Minibinder design against a Halomonas XRE family transcriptional regulator

The target is an XRE family transcriptional regulator from Halomonas, possibly a single domain of it.

Target sequence: MSTARSYANAEMTDPPRSCPDELDVRELEKRTRLMRIIIRLIAVSELGSREIARRAGLPVQKVSDLLAGRLEHLNVDELYVLRRTLETEAPLH

Starting minibinder sequence: GIEVRRFNHNKNRDIYIVADPDEIFLGPFILFIKKNASLKEMAEQAIKAAIDQYLEDNGMTFDELSPEIQEGFKKAEERIYEAFRKLEEAEQ

Here is the predicted structure of the unmutated complex.
């Protein structure tokens, strides 16, 4: 039986990550959008990859991975660190 | 150069993530392309998606783009075509 309304299943939550393609797509879209935001901040900052990495406390390879869209090499925490670093103009230490 | 990643989506389509680390206007973007699309169709869909994404991100219309950026997108289609071609060969 399918719900005739196709509304959210308030009575039962879907199993985590058991909605195969839908969940993966949302995560991919979320992460690529976040990466594009960070890349735009990099461009506005005019900082090089080495300086960005140093300010973020991350290996410079992570900045290279970001620019190349290698989302599998970056976790969401690393993306948020990069975004925060560039948005706040945080001190170098 | 342009990097392309392919992920299976469903029986009809694949998901592609395309980026160029050297050209920020080609930031990471996502595409949904039917599994039997020709390389030409894939490149055309990709450049359209790249342009649409850039315009949306910046709140612009295509005519508002500088001639330099417009030219960059024109050249990018050929580069994207080649990237898809190489990916297809690597997956043989």
């Amino acid at each position: 039986m399918s719900t005739a309304r196709s509304y959210a299943n308030a009575e039962m939550t879907d199993p985590p990550r058991s909605c195969p393609d839908e969940l993966d797509v949302r995560e991919l879209e979320k992460r690529t959008r976040l990466m594009r935001i960070i890349i735009r901040l990099i461009a506005v900052s005019e900082l090089g990859s080495r300086e960005i990495a140093r300010r973020a406390g991350l290996p410079v390879q992570k900045v290279s991975d970001l620019l190349a869209g290698r989302l599998e090499h970056l976790n969401v925490d690393e993306l948020y660190v990069l975004r925060r670093t560039l948005e706040t103009e945080a001190p170098l230490h | 150069g342009i990097e392309v990643r392919r992920f299976n989506h469903n029986k009809n389509r694949d998901i592609y993530i395309v980026a160029d680390p050297d050209e920020i206007f080609l930031g990471p973007f996502i595409l949904f392309i039917k599994k039997n699309a020709s390389l030409k169709e894939m490149a055309e869909q990709a450049i359209k998606a790249a342009i649409d994404q850039y315009l949306e991100d910046n709140g612009m219309t295509f005519d508002e783009l500088s001639p330099e950026i417009q030219e960059g997108f024109k050249k990018a289609e050929e580069r994207i075509y080649e990237a898809f071609r190489k990916l297809e060969e690597a997956e043989q």

All structures and binding effects below are computed predictions, and only experiments could confirm them.

1. P28R/Y54F underperforms the starting design, the initial reference, by a wide margin in silico. The binder's loop residue Pro28 rests against target Met35, Ile39 and Gly69, and its backbone hydrogen-bonds to Arg36, while binder Tyr54, in the first helix, only grazes Arg40. The candidate cannot be placed reliably on the target. A long, charged arginine plausibly suits this largely nonpolar patch poorly, though the two mutations are not separated. Both are dropped.

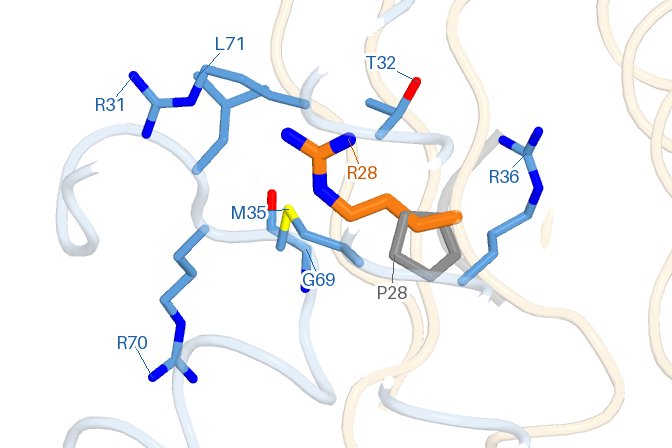
P28R overlaid on the earlier pose near target Met35, Arg36 and Gly69, with the old side chain gray, the new one orange and target residues blue. These views use one predicted model apiece and draw its polar contacts as dashes; only those that persist from model to model count as bonds in the text.

2. R5N comes out ahead in the prediction and becomes the reference. Arg5, on the binder's first strand, forms a salt bridge with target Glu72 but also sits close to the positive Arg70. The shorter, neutral Asn5 lightly touches Ala68, Gly69, Arg70 and Glu72, and binder Glu3 gains contact with Ala68. Relieving the charge repulsion appears to be worth more than the lost salt bridge.

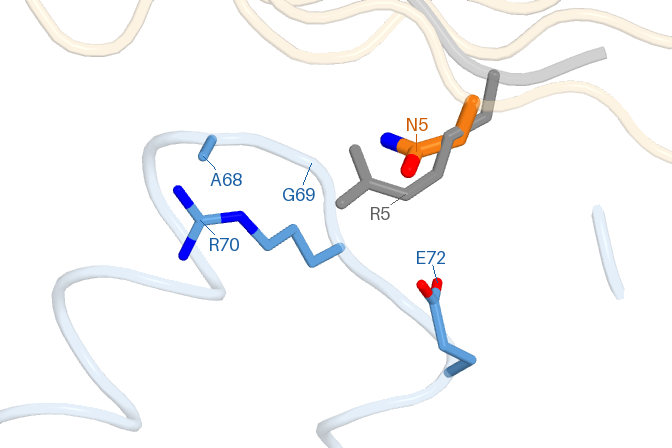
R5N beside target Ala68, Gly69, Arg70 and Glu72.

3. With I15S/P28T/E56Q, the candidate falls far behind in the prediction and is discarded. In the reference, binder Ile15 on the second strand contacts target Leu23 and Leu28, Pro28 lies against Met35, Ile39 and Gly69, and binder Glu56 has no stable partner. The candidate yields no trustworthy binding model. Putting hydroxyl-bearing side chains at two nonpolar contacts could account for this, but no single mutation can be blamed.

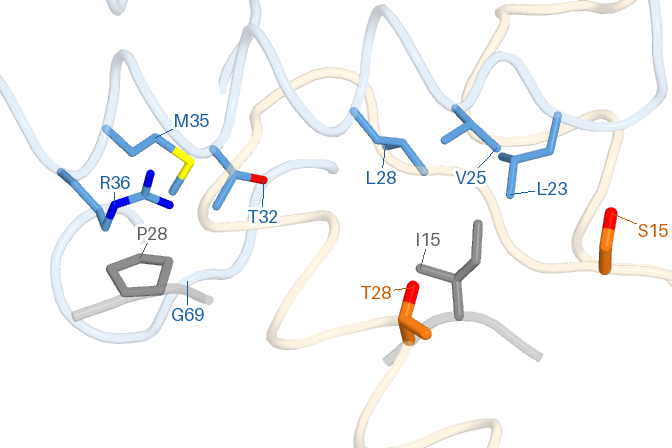
P28T and I15S overlaid on the earlier pose, with target Leu23, Leu28, Met35 and Arg36.

4. H9S/I30L outperforms the reference in silico and replaces it. At binder loop position 9, a glancing contact with target Val25 gives way to an equally light one with Asp21. On the third strand, Leu30 keeps the contacts of isoleucine with target Leu28 and Glu29 and also reaches Thr32, while binder Ile17 picks up Gly69. Leucine branches farther from the backbone and may fit this helical surface better, although its effect is not isolated from that of H9S.

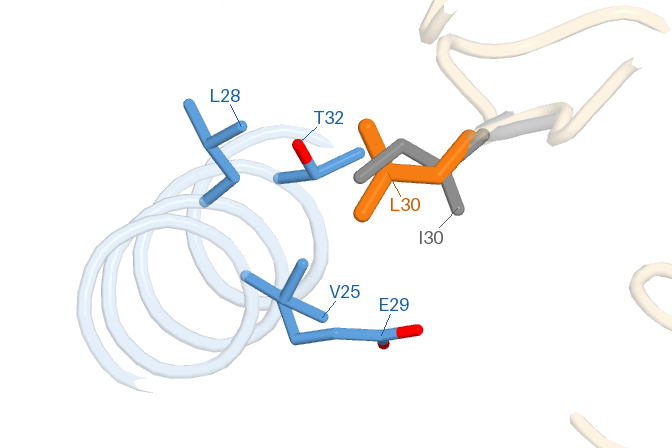
I30L against target Val25, Leu28, Glu29 and Thr32.

5. N8P/N58M comes out behind in the prediction, so the reference stays. Binder loop position 8 has no lasting contact with the target as either asparagine or proline. Asn58, in the binder's first helix, hydrogen-bonds to target Arg40, and Met58 loses that bond without finding another partner. The cost could come from the missing bond or from proline restricting the loop's backbone.

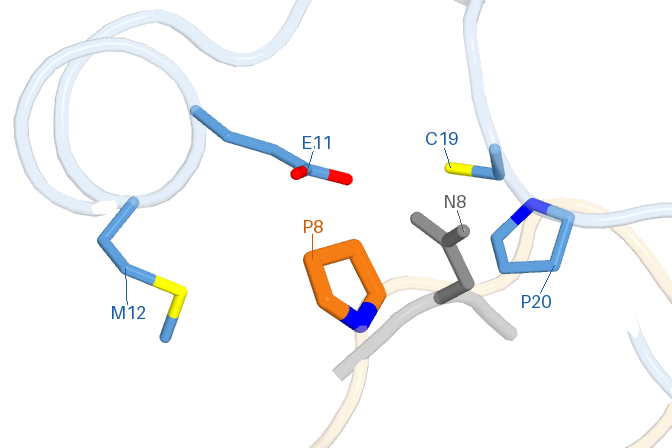
N8P, with the old binder overlaid on the new pose, near target Glu11, Met12, Cys19 and Pro20.

6. N8P/I17V/N36G underperforms in silico and is not kept. Binder loop positions 8 and 36 make no steady contacts before or after. On the second strand, the smaller Val17 still meets target Leu71 but exchanges Gly69 for Thr32. This modest change does not clearly explain the result. N8P is shared with candidate 5, which casts suspicion on the proline without establishing it as the cause.

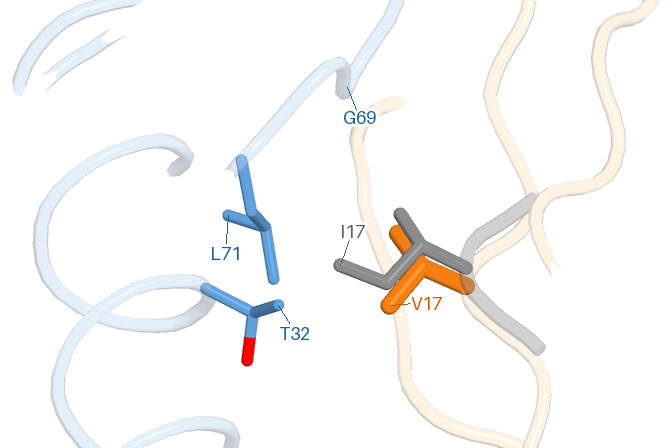
I17V next to target Thr32, Gly69 and Leu71.

7. D20W puts the candidate far behind in the prediction and is rejected. Asp20, in a binder loop, only brushes target Leu67, and Trp20 finds no stable contact at all. The binder shifts on the target: its Pro28 gains Thr32, but its Ile17 loses Gly69, and Ala19 and Pro21 both lose Ala68. The bulky ring, or the removal of aspartate, may disturb the loop that holds those neighbors in place.

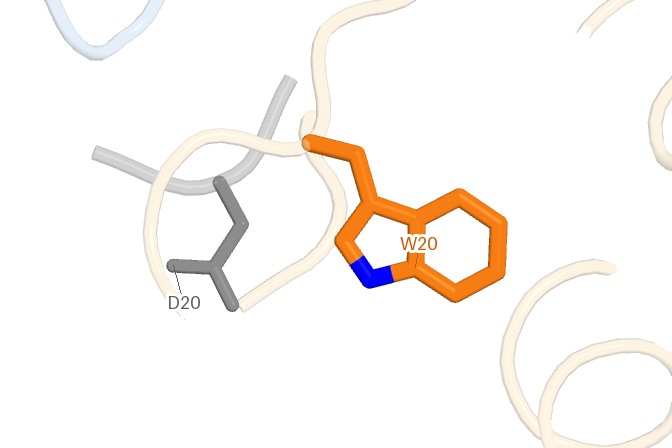
D20W, with no target residue near enough to be drawn.

8. F7M/I24L comes out ahead in the prediction, and both mutations carry forward. Binder Phe7 only skims target Glu72, whereas the flexible Met7 settles against Leu28, Leu71 and Glu72. In another binder loop, Leu24 touches Ile39 as well as the Ala43 that isoleucine reaches. Hydrogen bonds also appear from binder Asn5 to the backbone of target Ala68 and from binder Asn10 to Asp21. Both new side chains seem to fit their nonpolar surroundings more fully, though this candidate cannot divide the credit.

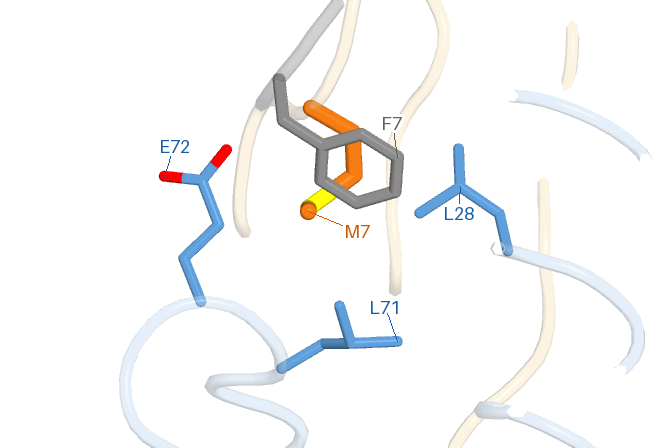
F7M, with the old binder overlaid on the new pose, beside target Leu28, Leu71 and Glu72.

9. L24I, a reversion, underperforms heavily in silico, and Leu24 stays. The binder's leucine lies against target Ile39 and Ala43, and with isoleucine no dependable pose emerges. This isolates a preference for leucine in the current sequence, perhaps because of its shape. Earlier references adopt a pose with Ile24, however, so the contacts do not explain the size of the drop.

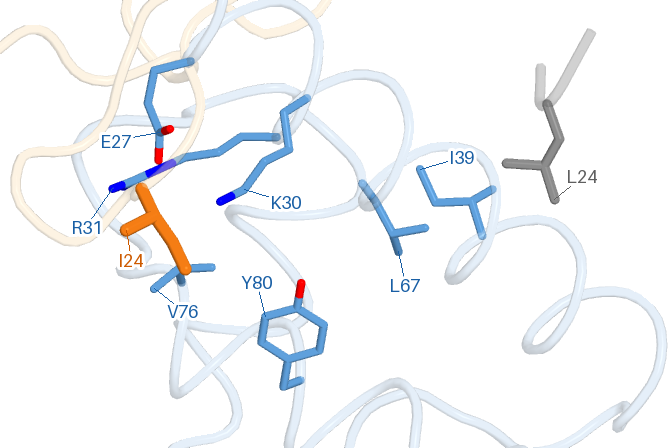
L24I overlaid on the earlier pose, with target residues including Ile39 and Leu67.

10. For E3G/N10S/A19E, the prediction comes out far behind the reference, and all three mutations are dropped. Each alters an interface residue of the binder: Glu3 touches target Ala68 and forms a salt bridge with Arg70, Asn10 hydrogen-bonds to Asp21, and Ala19 sits against Ala68. The candidate has no reliable placement. Glycine may loosen the first strand, serine may fall short of Asp21, and glutamate may crowd Ala68, but these possibilities cannot be told apart.

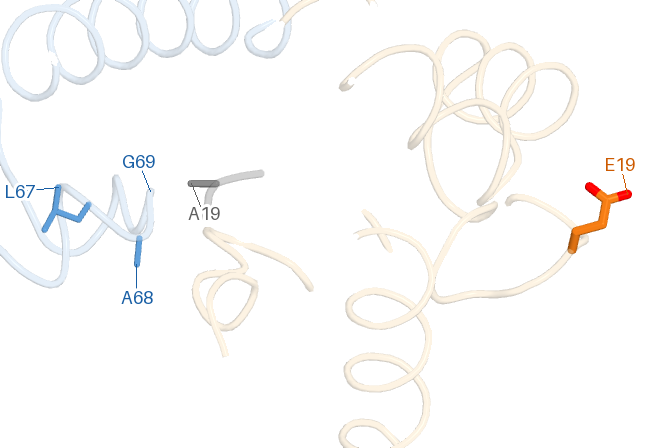
A19E overlaid on the earlier pose beside target Leu67, Ala68 and Gly69.

11. F32V/N58M/E88F outperforms in silico and is the new reference. On the binder's third strand, Val32 keeps the contact with target Val25 using a smaller side chain, and binder Ile15 gains contact with target Leu28. Asn58 has by now no steady partner, and Met58 just reaches Arg40. Position 88, in the binder's second helix, makes no sustained contact either way. Valine may let the sheet sit closer, but the gain belongs to the set. N58M, also present in candidate 5, is evidently tolerable here.

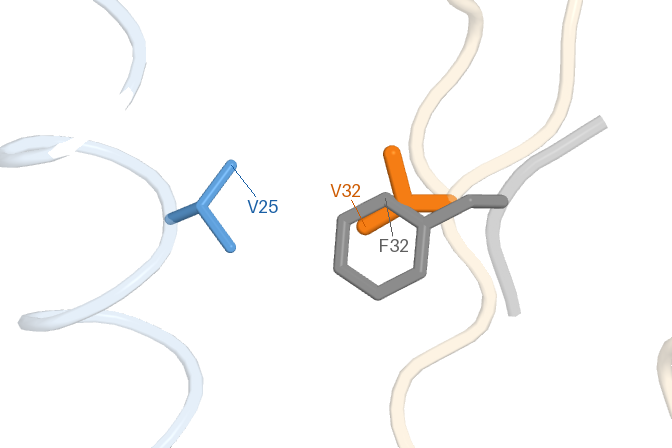
F32V facing target Val25.

12. E3Q finishes about level with the reference in the prediction, so Glu3 is retained. On the binder's first strand, the salt bridge from Glu3 to target Arg70 gives way to contact between Gln3 and Ala68. Glutamine is similar in size but uncharged, which suggests that the charge pair is not essential to predicted binding.

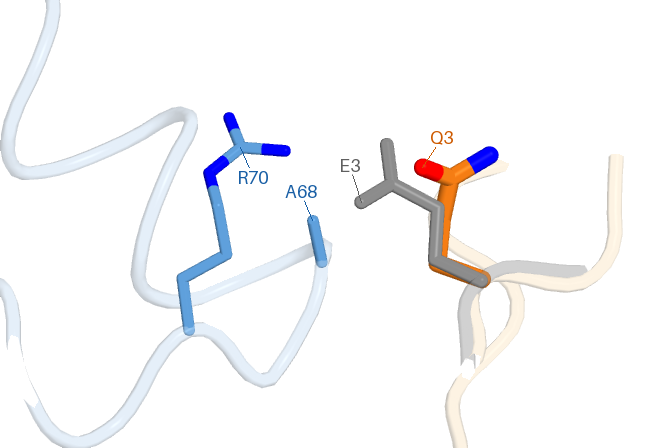
E3Q near target Ala68 and Arg70.

13. N5Q/L24I/F29I comes out behind in the prediction and is set aside. Binder Gln5 preserves the hydrogen bonds of asparagine to the backbone of target Ala68 and Gly69, along with the Arg70 contact. Ile24 holds Ile39 but loses Ala43, and Ile29, on the third strand, gives up the faint contacts of phenylalanine with Thr32 and Arg36. Elsewhere, binder Ile17 gains Thr32 and Asn10 loses its bond to Asp21. The result agrees with a preference for Leu24, though a pose survives this time and the other mutations may contribute.

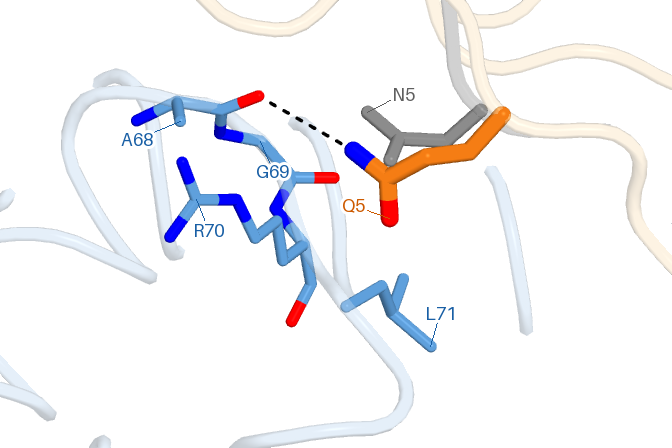
N5Q alongside target Ala68, Gly69, Arg70 and Leu71.

14. A19L underperforms by a large margin in silico, leaving the reference unchanged. On the binder's second strand, Leu19 touches target Gly69 in addition to Ala68. Binder Pro28 gains contact with Arg36 and Asp57 gains a salt bridge to Arg40, but Glu3 loses its salt bridge to Arg70, Met7 loses target Leu28, and Pro21 loses Leu67. The larger side chain probably acts as a wedge, gaining local contact at the expense of the wider fit.

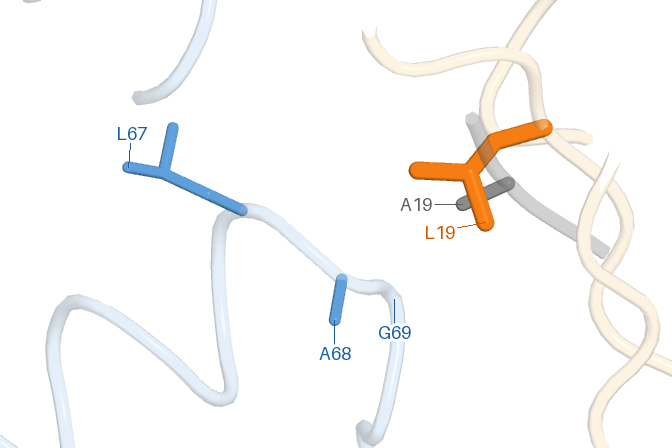
A19L against target Leu67, Ala68 and Gly69.

15. D57N performs about the same in silico and is not adopted. Asp57, in the binder's first helix, forms salt bridges with target Arg33 and Arg36. Asn57 instead lies against Arg36 and hydrogen-bonds to its backbone, while its own backbone bonds to Arg40. These neutral interactions seem to compensate for the lost charge pairs.

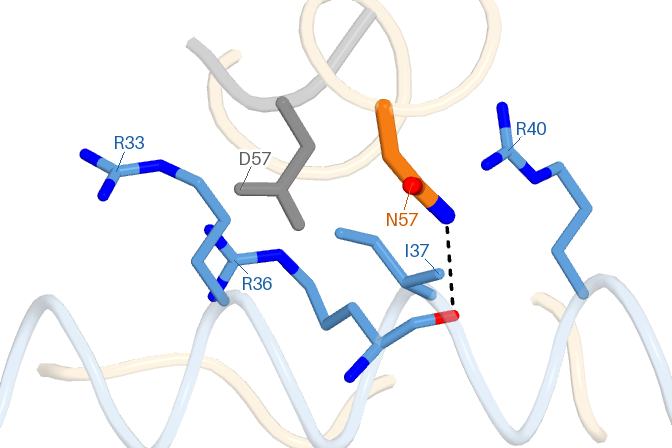
D57N among target Arg33, Arg36, Ile37 and Arg40.

16. M58L roughly ties with the reference in the prediction, and Met58 remains. Leu58, in the binder's first helix, makes fuller contact with target Arg40 than methionine does. The added contact brings no clear benefit, suggesting that this position contributes little with either nonpolar side chain.

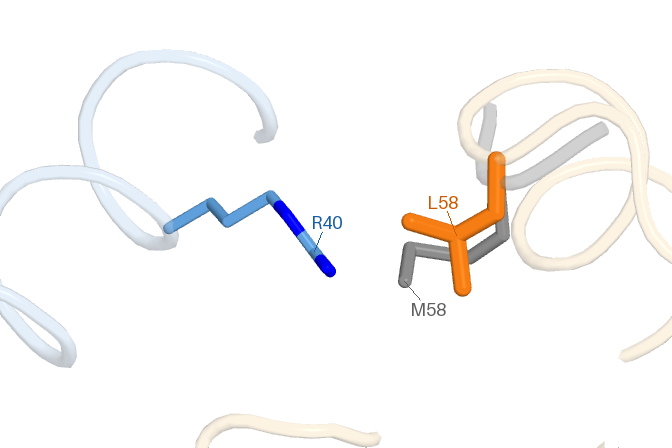
M58L beside target Arg40.

The best design overall is candidate 11, which carries R5N/F7M/H9S/I24L/I30L/F32V/N58M/E88F. It far outperforms the starting design in silico, and its interface is modelled with confidence.

Final sequence: GIEVNRMNSNKNRDIYIVADPDELFLGPFLLVIKKNASLKEMAEQAIKAAIDQYLEDMGMTFDELSPEIQEGFKKAEERIYEAFRKLFEAEQ

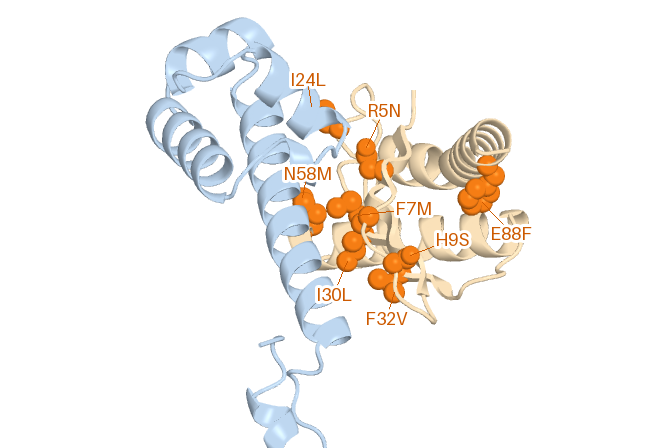
The final complex, with the target pale blue, the binder pale orange and side chains that differ from the start shown as orange spheres.

The predictions favor a binder that covers the target's nonpolar surfaces with closely fitting side chains. Binder Met7, Ile15 and Leu30 gather around target Leu28, with Val32 on Val25 and Ile17 on Gly69 and Leu71. Binder Leu24 and Pro28 cover the helical face bearing Met35, Ile39 and Ala43, and leucine is preferred to isoleucine at position 24. Near target Leu67 and Ala68, the models favor compact residues, namely binder Ala19 and Pro21.

Among polar contacts, the predictions favor a neutral amide at binder position 5, able to bond to the backbone of target Ala68 and Gly69. The final model also pairs binder Asn10 with target Asp21, and Gln53 with Arg36. Binder positions 3 and 57 face target arginines and accept either an acid or its amide, while position 58 accepts methionine or leucine.

The changes to avoid, according to the predictions, are a positive charge at binder position 5 beside target Arg70, a larger side chain at 19 and tryptophan at 20. Replacing binder Pro28 or introducing Pro8 also looks unfavorable, although both appear only in combination with other mutations.